# Designing an antibody against a bacterial BolA family transcriptional regulator

The target, whose residues appear below without a chain label: MAMTIEEIEQFIITAVPDAKIEVTDMGGDGEHYSAVVTAASFKGLSRLAQHRLVYDAFGGRMGEELHALKLTTRIAE

The starting antibody Fv, numbered sequentially along VH and along VL: VH: QVQLQESGPGLVKPSETLSLTCAVSGHSFKDDEEYGWIRQPPGRGLEWIGSIDTEEDIETNPSLKSRATISVDTSKNQFSLKLNSVTAADTAVYYCARSFDDYSQFGYWGQGTLVTVSS VL: DIQLTQSPSFLSASVGDRVTIICRASQGIIKLFAWYQQKPGKAPKLLIYAADKLQSGVPSRFSGSGSGTEFTLTISSLQPEDFATYYCQQGLLIPLTFGQGTKVEIK

Computed backbone of the complex, before any changes:
């Protein structure tokens, strides 16, 4: 069963507690999501490092319960 | 198989702008891809210049940020570097490269192009 | 800036030897760490990514390990084609940085 928006948000906030998260189901299909994650803790990190922190929140669920996640990360200022 | 190829003038005069384009072939751009420019002065080590993704989010080495402009044209499968106000210290082999997946560093490299800054 | 310092800067070894190159970071790095091989006149080639994952097409005699501030590239049995300069690279903090390189020569 695919993850819900609320589940995606919960995994991300657990990994990045200071994040503001906006998740969209891009087709209403529960399989293709877009997330914008904004956090002060991203300051100084490369984009790859920011993305790695978010993707690692899902562990082995990437490609399983979470089929596709388009990720945008931003530094909160 | 992904291939990257740098192009641009091999000789640039001091104070002018160094301009390079990287053509990406064998692969269509995708949303989560990141492309970078790395340079290597002759006989020296590697210096990261900057990176850009297909959403045009740019990261630039702070030491070059005031002079370097990186751009992408997804319709042409190209990304570019402009470096203003060059000096002899900018003489280097310039590489374009592509990040390998969401865990990767630079897994695909162009062959490199030597740019000499000389009168 | 994260400084990466490689040890040794030059290494001379025989075919079949186990070769170890160490890269030390000025501060801790989690997994965003890579090793590259560069032969004269050629672009760098990625060997190891995510500290310990072998890039596709790289011989299994290459391996990476380490965490925190110390990372190691190992060649279990050096081959004649392994003559090259090896670079470490961190991807955690901007600017992305490379080690100064280790040149491996065959005795």
């Amino acid at each position: 069963m695919a993850m819900t928006i609320e589940e995606i948000e919960q995994f991300i906030i657990t990994a990045v507690p200071d994040a503001k998260i906006e998740v969209t189901d891009m087709g209403g299909d529960g399989e293709h999501y877009s997330a914008v994650v904004t956090a002060a803790s991203f300051k100084g990190l490369s984009r790859l490092a920011q993305h790695r922190l978010v993707y690692d929140a899902f562990g082995g669920r990437m490609g399983e319960e979470l089929h596709a996640l388009k990720l945008t990360t931003r530094i909160a200022e | 198989q992904v291939q990257l190829q740098e192009s641009g003038p091999g000789l640039v005069k001091p104070s002018e702008t160094l301009s390079l384009t990287c053509a990406v072939s064998g692969h269509s751009f995708k949303d989560d891809e990141e492309y970078g420019w790395i340079r290597q002065p002759p006989g020296r080590g590697l210096e990261w210049i900057g990176s850009i993704d297909t959403e045009e989010d740019i990261e630039t080495n702070p030491s070059l940020k005031s002079r370097a402009t990186i751009s992408v044209d997804t319709s042409k499968n190209q990304f570019s570097l402009k470096l203003n106000s060059v000096t002899a210290a900018d003489t280097a082999v310039y590489y374009c490269a592509r990040s390998f997946d969401d865990y990767s560093q630079f897994g695909y490299w162009g062959q490199g192009t030597l740019v000499t800054v000389s009168s | 800036d994260i400084q990466l310092t490689q040890s040794p800067s030059f290494l001379s070894a025989s075919v079949g030897d186990r070769v170890t190159i160490i890269c030390r970071a000025s501060q801790g790095i989690i997994k965003l760490f890579a090793w590259y091989q560069q032969k004269p006149g050629k672009a760098p080639k990625l060997l190891i990514y995510a500290a310990d994952k072998l890039q596709s097409g790289v011989p299994s005699r290459f391996s990476g390990s380490g965490s925190g501030t110390e990372f190691t590239l190992t060649i279990s049995s050096l081959q004649p084609e392994d003559f090259a300069t090896y670079y470490c690279q961190q991807g955690l903090l901007i600017p992305l940085t490379f080690g100064q390189g280790t040149k491996v020569e065959i005795k």

Every structure and effect reported here comes from a computational prediction, and none has been measured.

## The target's helix

Q: VL Leu32, in CDR1, rests against the target's Leu48, Ala49 and Arg52. What does phenylalanine in its place do?

A: Predicted binding is essentially unchanged, so the starting design remains the current lead. The ring covers Ala49 and Arg52 but not Leu48. Some polar contacts appear elsewhere, without a net benefit.

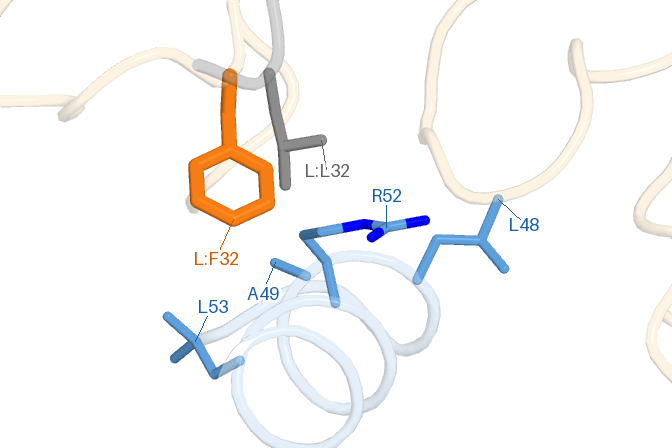
Phenylalanine (orange) in place of VL Leu32 (gray), with the target's Leu48, Ala49 and Arg52 (blue). The close-ups each come from a single predicted structure, whose polar contacts are dashed; the description keeps to bonds found in a majority of the models.

Q: VH Glu34 in CDR1 forms a salt bridge with Arg47, while VH Thr54 in CDR2 and VH Ser99 in CDR3 make no steady contact. What about aspartate, valine and threonine in their respective places?

A: This candidate is predicted to strengthen binding and becomes the current lead. VH Asp34 keeps the bridge and, like VH Thr99, packs against Leu48. VH Ser104 gains a hydrogen bond to Ser46, while VH Val54 stays off the target. A snugger fit around Leu48 may explain the gain.

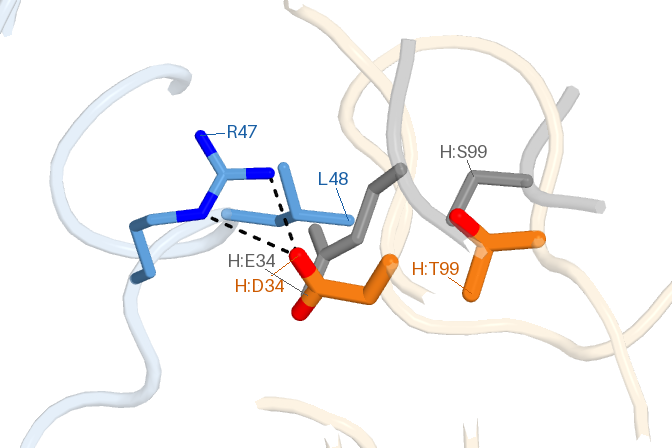
VH Asp34 and VH Thr99 beside the target's Arg47 and Leu48.

Q: VH Asp102, in CDR3, only grazes Leu48, Arg52 and Tyr55. How does leucine in its place fare?

A: Predicted binding holds level, and the lead stays. The leucine settles against Tyr55, but VH Ser104 loses its hydrogen bond, so the effects may cancel.

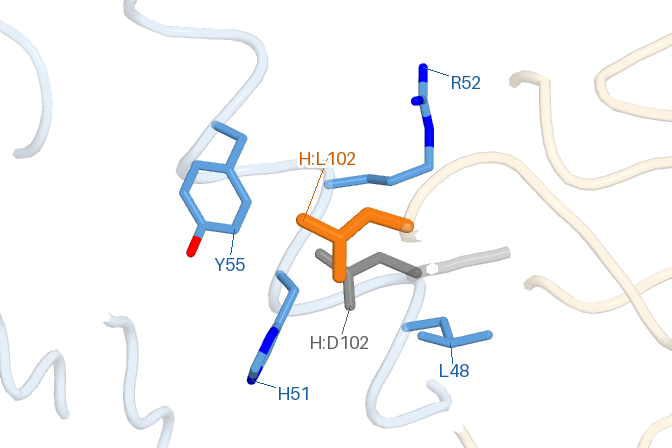
Leucine in place of VH Asp102, near the target's Leu48, Arg52 and Tyr55.

## Around VH Ser104

Q: VH Asp101 brushes Leu48, VH Ser104 bonds to Ser46 and touches Leu48, and VL Leu93 in CDR3 lies against Leu45. What follows from serine, asparagine and alanine, respectively?

A: The mutations are predicted to weaken binding. VH Asn104 preserves both contacts, but VH Ser101 has no steady partner and VL Ala93 scarcely reaches the target. Lost packing on Leu45 is one plausible cause.

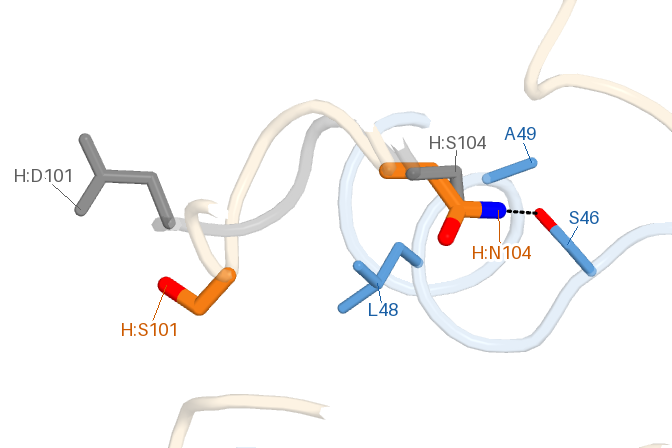
VH Asn104 and VH Ser101 with the target's Ser46, Leu48 and Ala49.

Q: What about glutamate in place of VH Asp34, leucine in place of VH Asp102 and glycine in place of VH Ser104? All three old residues reach Leu48, the second only faintly.

A: Binding is predicted to weaken. VH Glu34 still bridges to Arg47, but VH Leu102 finds no steady contact and VH Gly104 hardly meets Leu48. Glycine has no hydroxyl for Ser46 and may also loosen the loop.

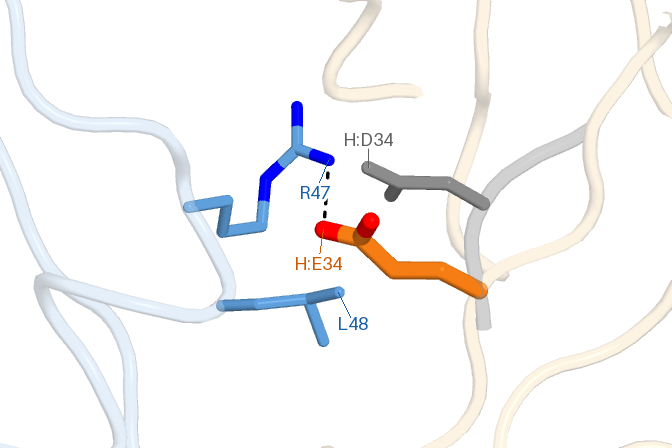
Glutamate in place of VH Asp34, beside the target's Arg47 and Leu48.

Q: VH Asp34 holds Arg47, VH Ser104 holds Ser46, and VL Leu96 in CDR3 just reaches Ser46. What if they become serine, arginine and aspartate, respectively?

A: This is predicted to weaken binding sharply, and no reliable pose emerges. Removing an acid near Arg47 while adding a bulky positive residue could be responsible, but there are no contacts to check.

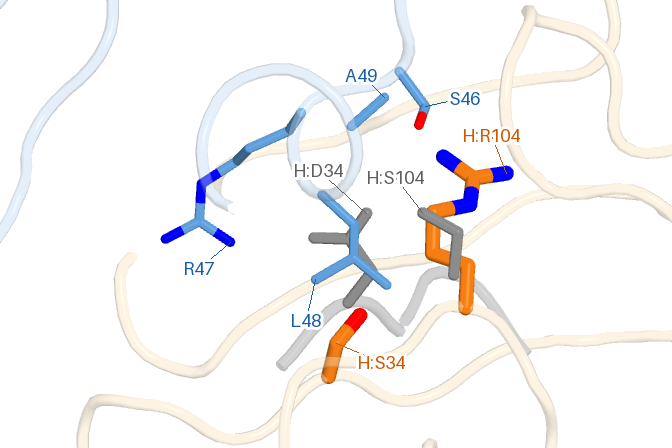
VH Arg104 and VH Ser34 with the target's Ser46, Arg47 and Leu48.

Q: Does isoleucine in place of the lightly engaged VH Asp102 make a difference, alongside glutamate for VH Asp34 and glycine for VH Ser104, the partners of Arg47 and Ser46?

A: This candidate is also predicted to weaken binding. The Arg47 bridge survives, while VH Ile102 only skims Arg52. Glycine again gives up the Ser46 bond and most contact with Leu48, making it a suspect in both candidates.

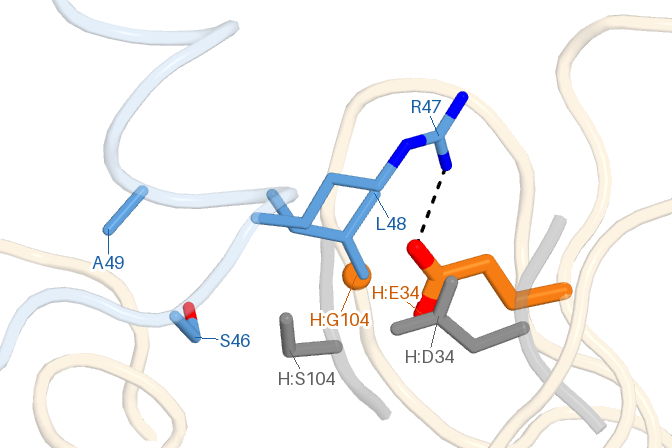
VH Glu34 and VH Gly104 near the target's Ser46, Arg47 and Leu48.

## The VL loops and the Lys43–Ser46 stretch

Q: VH Thr99 touches Leu48, VL Leu93 touches Leu45, and VL Ile94 packs against Ser46 while bonding backbone to backbone with Gly44. What do serine, asparagine and methionine do in their respective places?

A: They are predicted to weaken binding greatly, leaving no trustworthy pose. Disturbing three packing contacts at once may be too much, though no single mutation can be blamed.

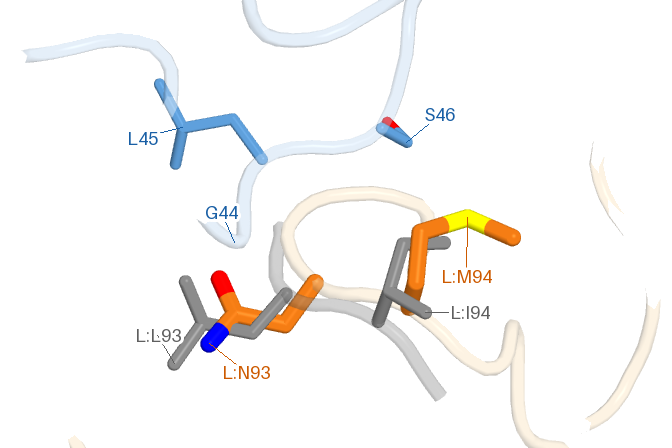
VL Met94 and VL Asn93 along the target's Gly44, Leu45 and Ser46.

Q: VL Leu92 touches Leu45 and bonds to the Ser46 backbone, much as VL Ile94 does with Gly44. What about phenylalanine and valine in their respective places, plus glutamate for the loosely placed VH Asp102?

A: Predicted binding barely moves, and the lead is kept. Both backbone bonds persist, VL Phe92 adds Ala49, and VH Glu102 bonds to Tyr55. Those gains may be offset as VH Asp34 and VH Thr99 leave Leu48 and VH Ser104 releases Ser46.

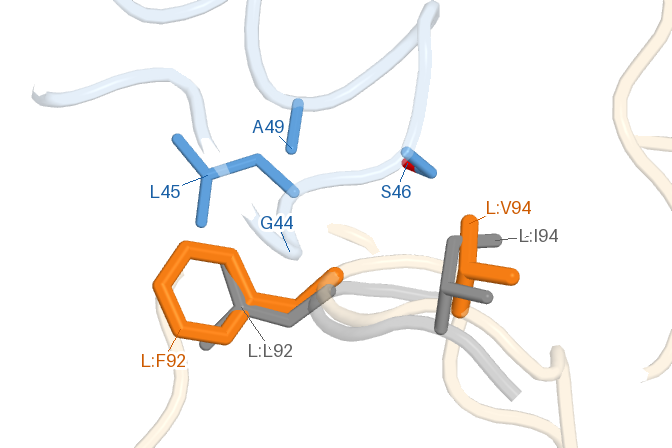
VL Phe92 and VL Val94 with the target's Gly44, Leu45, Ser46 and Ala49.

Q: In the current lead, VL Leu32 packs only against Ala49. What does phenylalanine in its place do here?

A: It is predicted to leave binding much as it was. The ring adds contact with Arg52, apparently too little to displace the lead.

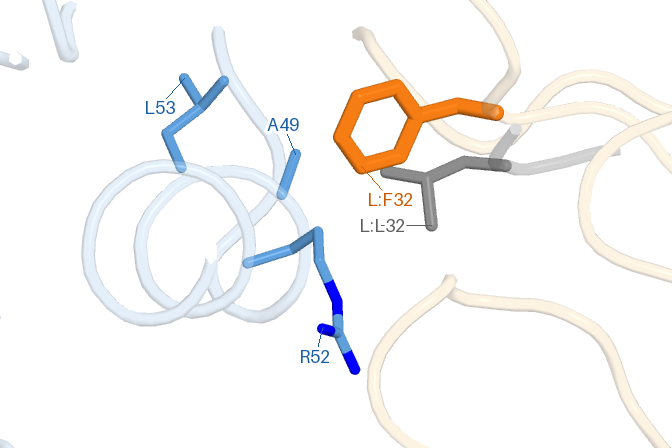
Phenylalanine in place of VL Leu32, near the target's Ala49 and Arg52.

Q: VH Glu33 bonds to Arg47 through its backbone, VH Asp102 grazes the helix, and VL Leu93 rests on Leu45. How do aspartate, leucine and arginine fare in their respective places?

A: Together they are predicted to strengthen binding, and all three carry into a new lead. VL Arg93 lies along Gly44 and Leu45 and hydrogen-bonds to the Lys43 backbone. VH Asp33 keeps its bond, and VH Leu102 meets Tyr55. VH Tyr103 gains a bond to Asp56 and VL Ile30 one to Arg52, though VH Ser104 loses its own. Arginine's long stem and polar tip plausibly suit this loop, but its contribution is not isolated.

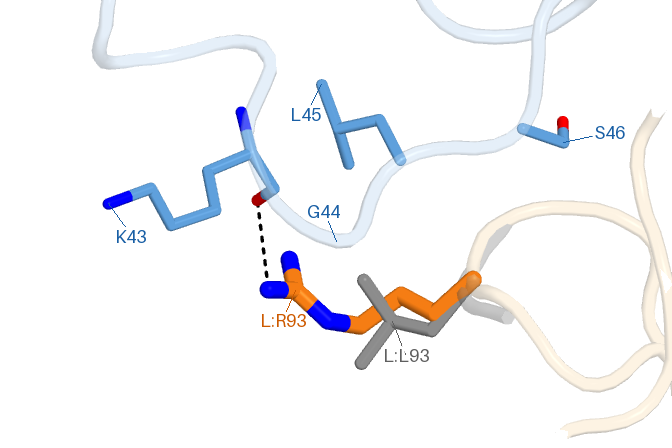
Arginine in place of VL Leu93, alongside the target's Lys43, Gly44 and Leu45.

Q: What about glutamate in place of VH Asp34, which pairs with Arg47, plus phenylalanine for VL Leu92 and leucine for VL Ile94, which bond to Ser46 and Gly44?

A: No real change in binding is predicted, so the lead stands. The bridge and both backbone bonds remain, although the recent bonds to Asp56 and Arg52 disappear. Main-chain pairing probably explains why these VL positions accept different nonpolar side chains.

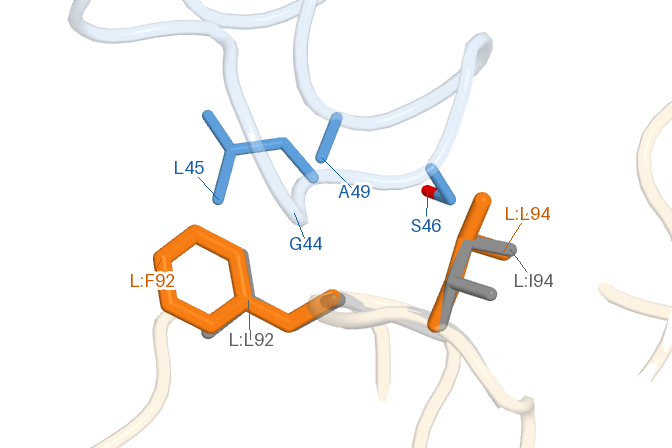
VL Phe92 and VL Leu94 with the target's Gly44, Leu45, Ser46 and Ala49.

## VH CDR1 and Arg47

Q: VH Asp32 holds Arg47 through its backbone, VH Asp34 holds it by charge, and VL Leu92 contacts Leu45 and Ser46. What happens with leucine, phenylalanine and lysine, respectively?

A: The candidate is predicted to weaken binding. VL Lys92 keeps the old contacts, VH Leu32 finds Tyr55, and VH Phe34 packs against Arg47, Leu48 and His51. However, Arg47 loses its bridges to both VH position 34 and VH Asp53. Packing seems a poor substitute for charge pairing here.

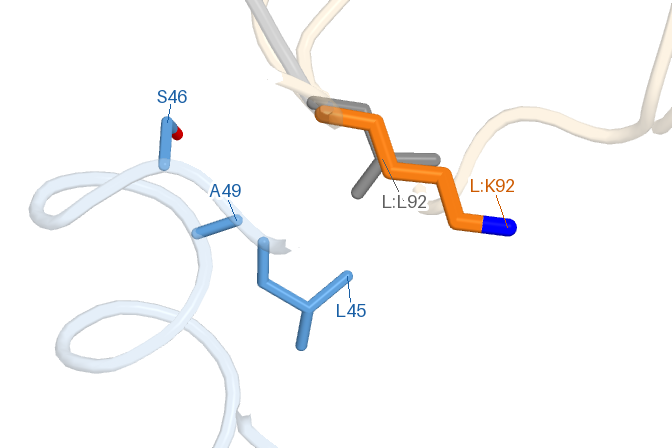
Lysine in place of VL Leu92, near the target's Leu45, Ser46 and Ala49.

Q: VH Asp34 bridges to Arg47, VH Asp57 in CDR2 leans on it, and VL Gly91 bonds to Ser46 through its backbone. What about serine, valine and lysine, respectively?

A: Here binding is predicted to weaken. VH Val57 and VL Lys91 retain those contacts, and the lysine adds Leu48, but VH Ser34 loses hold of the target. The missing bridge is a likely cause, along with contacts lost at Arg52 and Asp56.

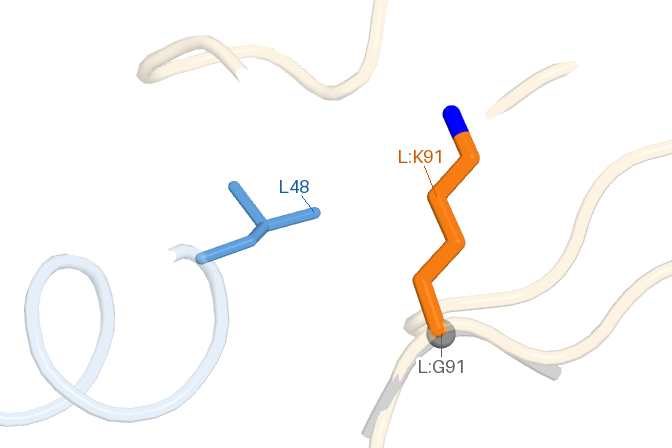
Lysine in place of VL Gly91, beside the target's Leu48.

Q: VH Asp32 and VH Asp33 both make backbone bonds to Arg47, and VH Thr99 touches Leu48. What do methionine, tyrosine and alanine do in their respective places?

A: They are predicted to weaken binding severely. None makes steady contact, and several contacts with Arg52 and Asp56 vanish. Even backbone bonds may rely on side chains to position the loop.

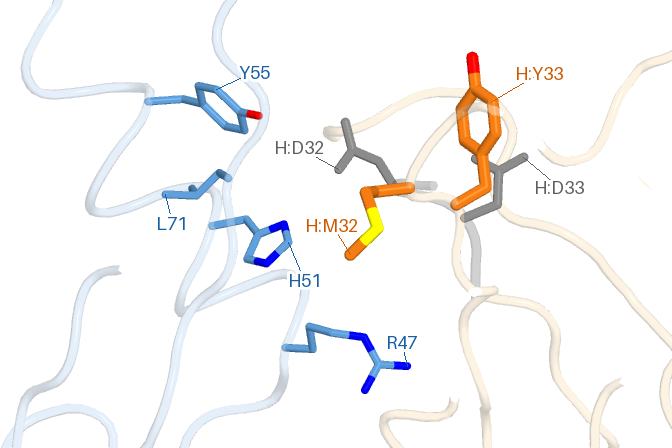
VH Met32 and VH Tyr33 with the target's Arg47, His51 and Tyr55.

## The Arg52 side of the helix

Q: VH Asp34 pairs with Arg47, VH Leu102 touches Tyr55, and VL Leu32 spans Leu48, Ala49 and Arg52. What if they become valine, glutamine and isoleucine, respectively?

A: This is predicted to weaken binding by a wide margin. The antibody adopts a different pose, with VH Val34 on Leu48, VH Gln102 on Tyr55, and VL Ile32 on Arg52 and Asp56. Losing the bridge to Arg47 may allow the shift.

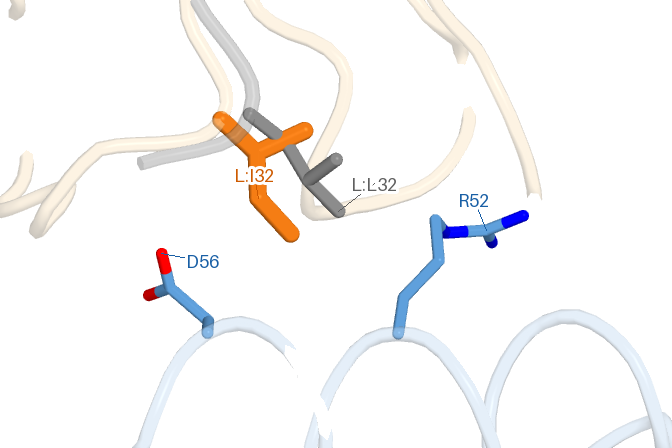
Isoleucine in place of VL Leu32 near the target's Arg52 and Asp56, with the old binder overlaid on the new pose.

Q: VH Asp31 brushes Arg47 and Lys70, VH Leu102 touches Tyr55, and VH Tyr103 rests on Arg52 while bonding to Asp56. What about glutamate at the first and phenylalanine at the other two?

A: Predicted binding stays about even, and the lead is retained. VH Glu31 remains peripheral, and the rings pack against Tyr55 and Arg52. The tyrosine's hydrogen bond goes, perhaps compensated by a new bridge from VL Lys31 to Asp56 and renewed contacts from VH Ser104.

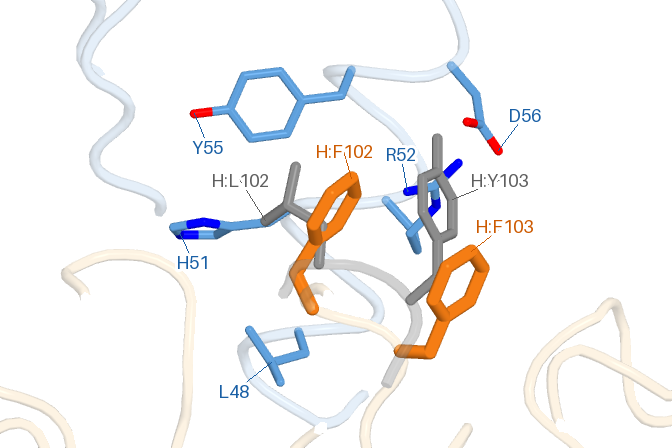
VH Phe102 and VH Phe103 with the target's Arg52, Tyr55 and Asp56.

Q: With VL Leu32 touching Leu48, Ala49 and Arg52 in this lead, what does phenylalanine in its place do?

A: This time the mutation is predicted to strengthen binding, and it takes the lead. The ring covers Ala49 and Arg52. VH Asp101 now bridges to Arg52, VH Leu102 packs against it, and VH Ser104 regains Ser46, while the VH Tyr103, VL Ile30 and VL Lys31 contacts with Asp56 or Arg52 thin out. Since the same mutation was neutral twice, its benefit probably depends on its surroundings, perhaps VH Leu102.

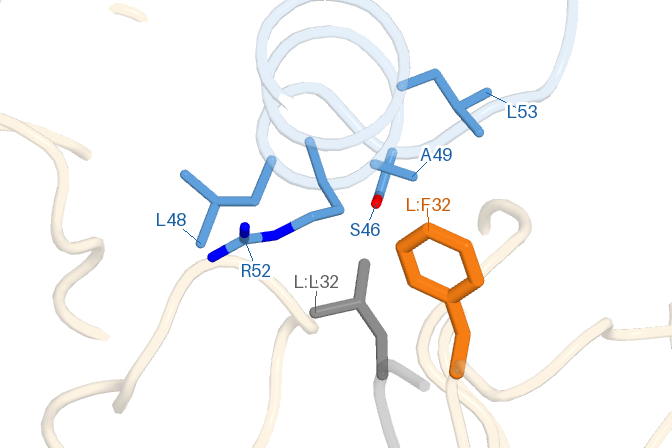
Phenylalanine in place of VL Leu32, with the target's Leu48, Ala49 and Arg52.

## The whole interface

That candidate is the best overall, with a confidently modelled interface and much stronger predicted binding than the start. It carries Asp33, Asp34, Val54, Thr99 and Leu102 in VH, and Phe32 and Arg93 in VL.

Its sequence: VH: QVQLQESGPGLVKPSETLSLTCAVSGHSFKDDDDYGWIRQPPGRGLEWIGSIDVEEDIETNPSLKSRATISVDTSKNQFSLKLNSVTAADTAVYYCARTFDLYSQFGYWGQGTLVTVSS VL: DIQLTQSPSFLSASVGDRVTIICRASQGIIKFFAWYQQKPGKAPKLLIYAADKLQSGVPSRFSGSGSGTEFTLTISSLQPEDFATYYCQQGLRIPLTFGQGTKVEIK

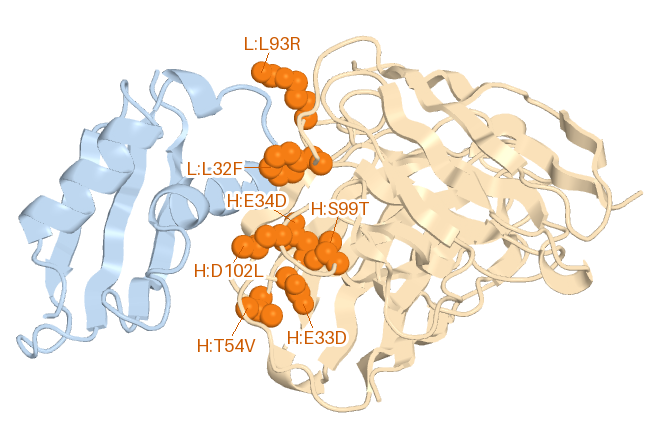
The final complex, with the target pale blue, the antibody pale orange and the changed side chains as orange spheres.

The predictions favor acids around the target's Arg47, with bridges from VH Asp34 and VH Asp53 and support from VH Asp57 and VH Glu59. Along the helix they favor nonpolar cover: VH Thr99 on Leu48, VH Leu102 on Leu48, Arg52 and Tyr55, and aromatic rings at VH 103 and VL 32 against Arg52, with VH Asp101 meeting its charge. On the Lys43–Ser46 loop they favor backbone bonds from VL 91, 92 and 94, a long side chain such as arginine at VL 93, and serine at VH 104.

Avoid removing the acid at VH 34, shrinking VH Thr99 or VL 93, or replacing VH Ser104. Every candidate that did so to the lead is predicted to bind more weakly, although each carried other mutations too.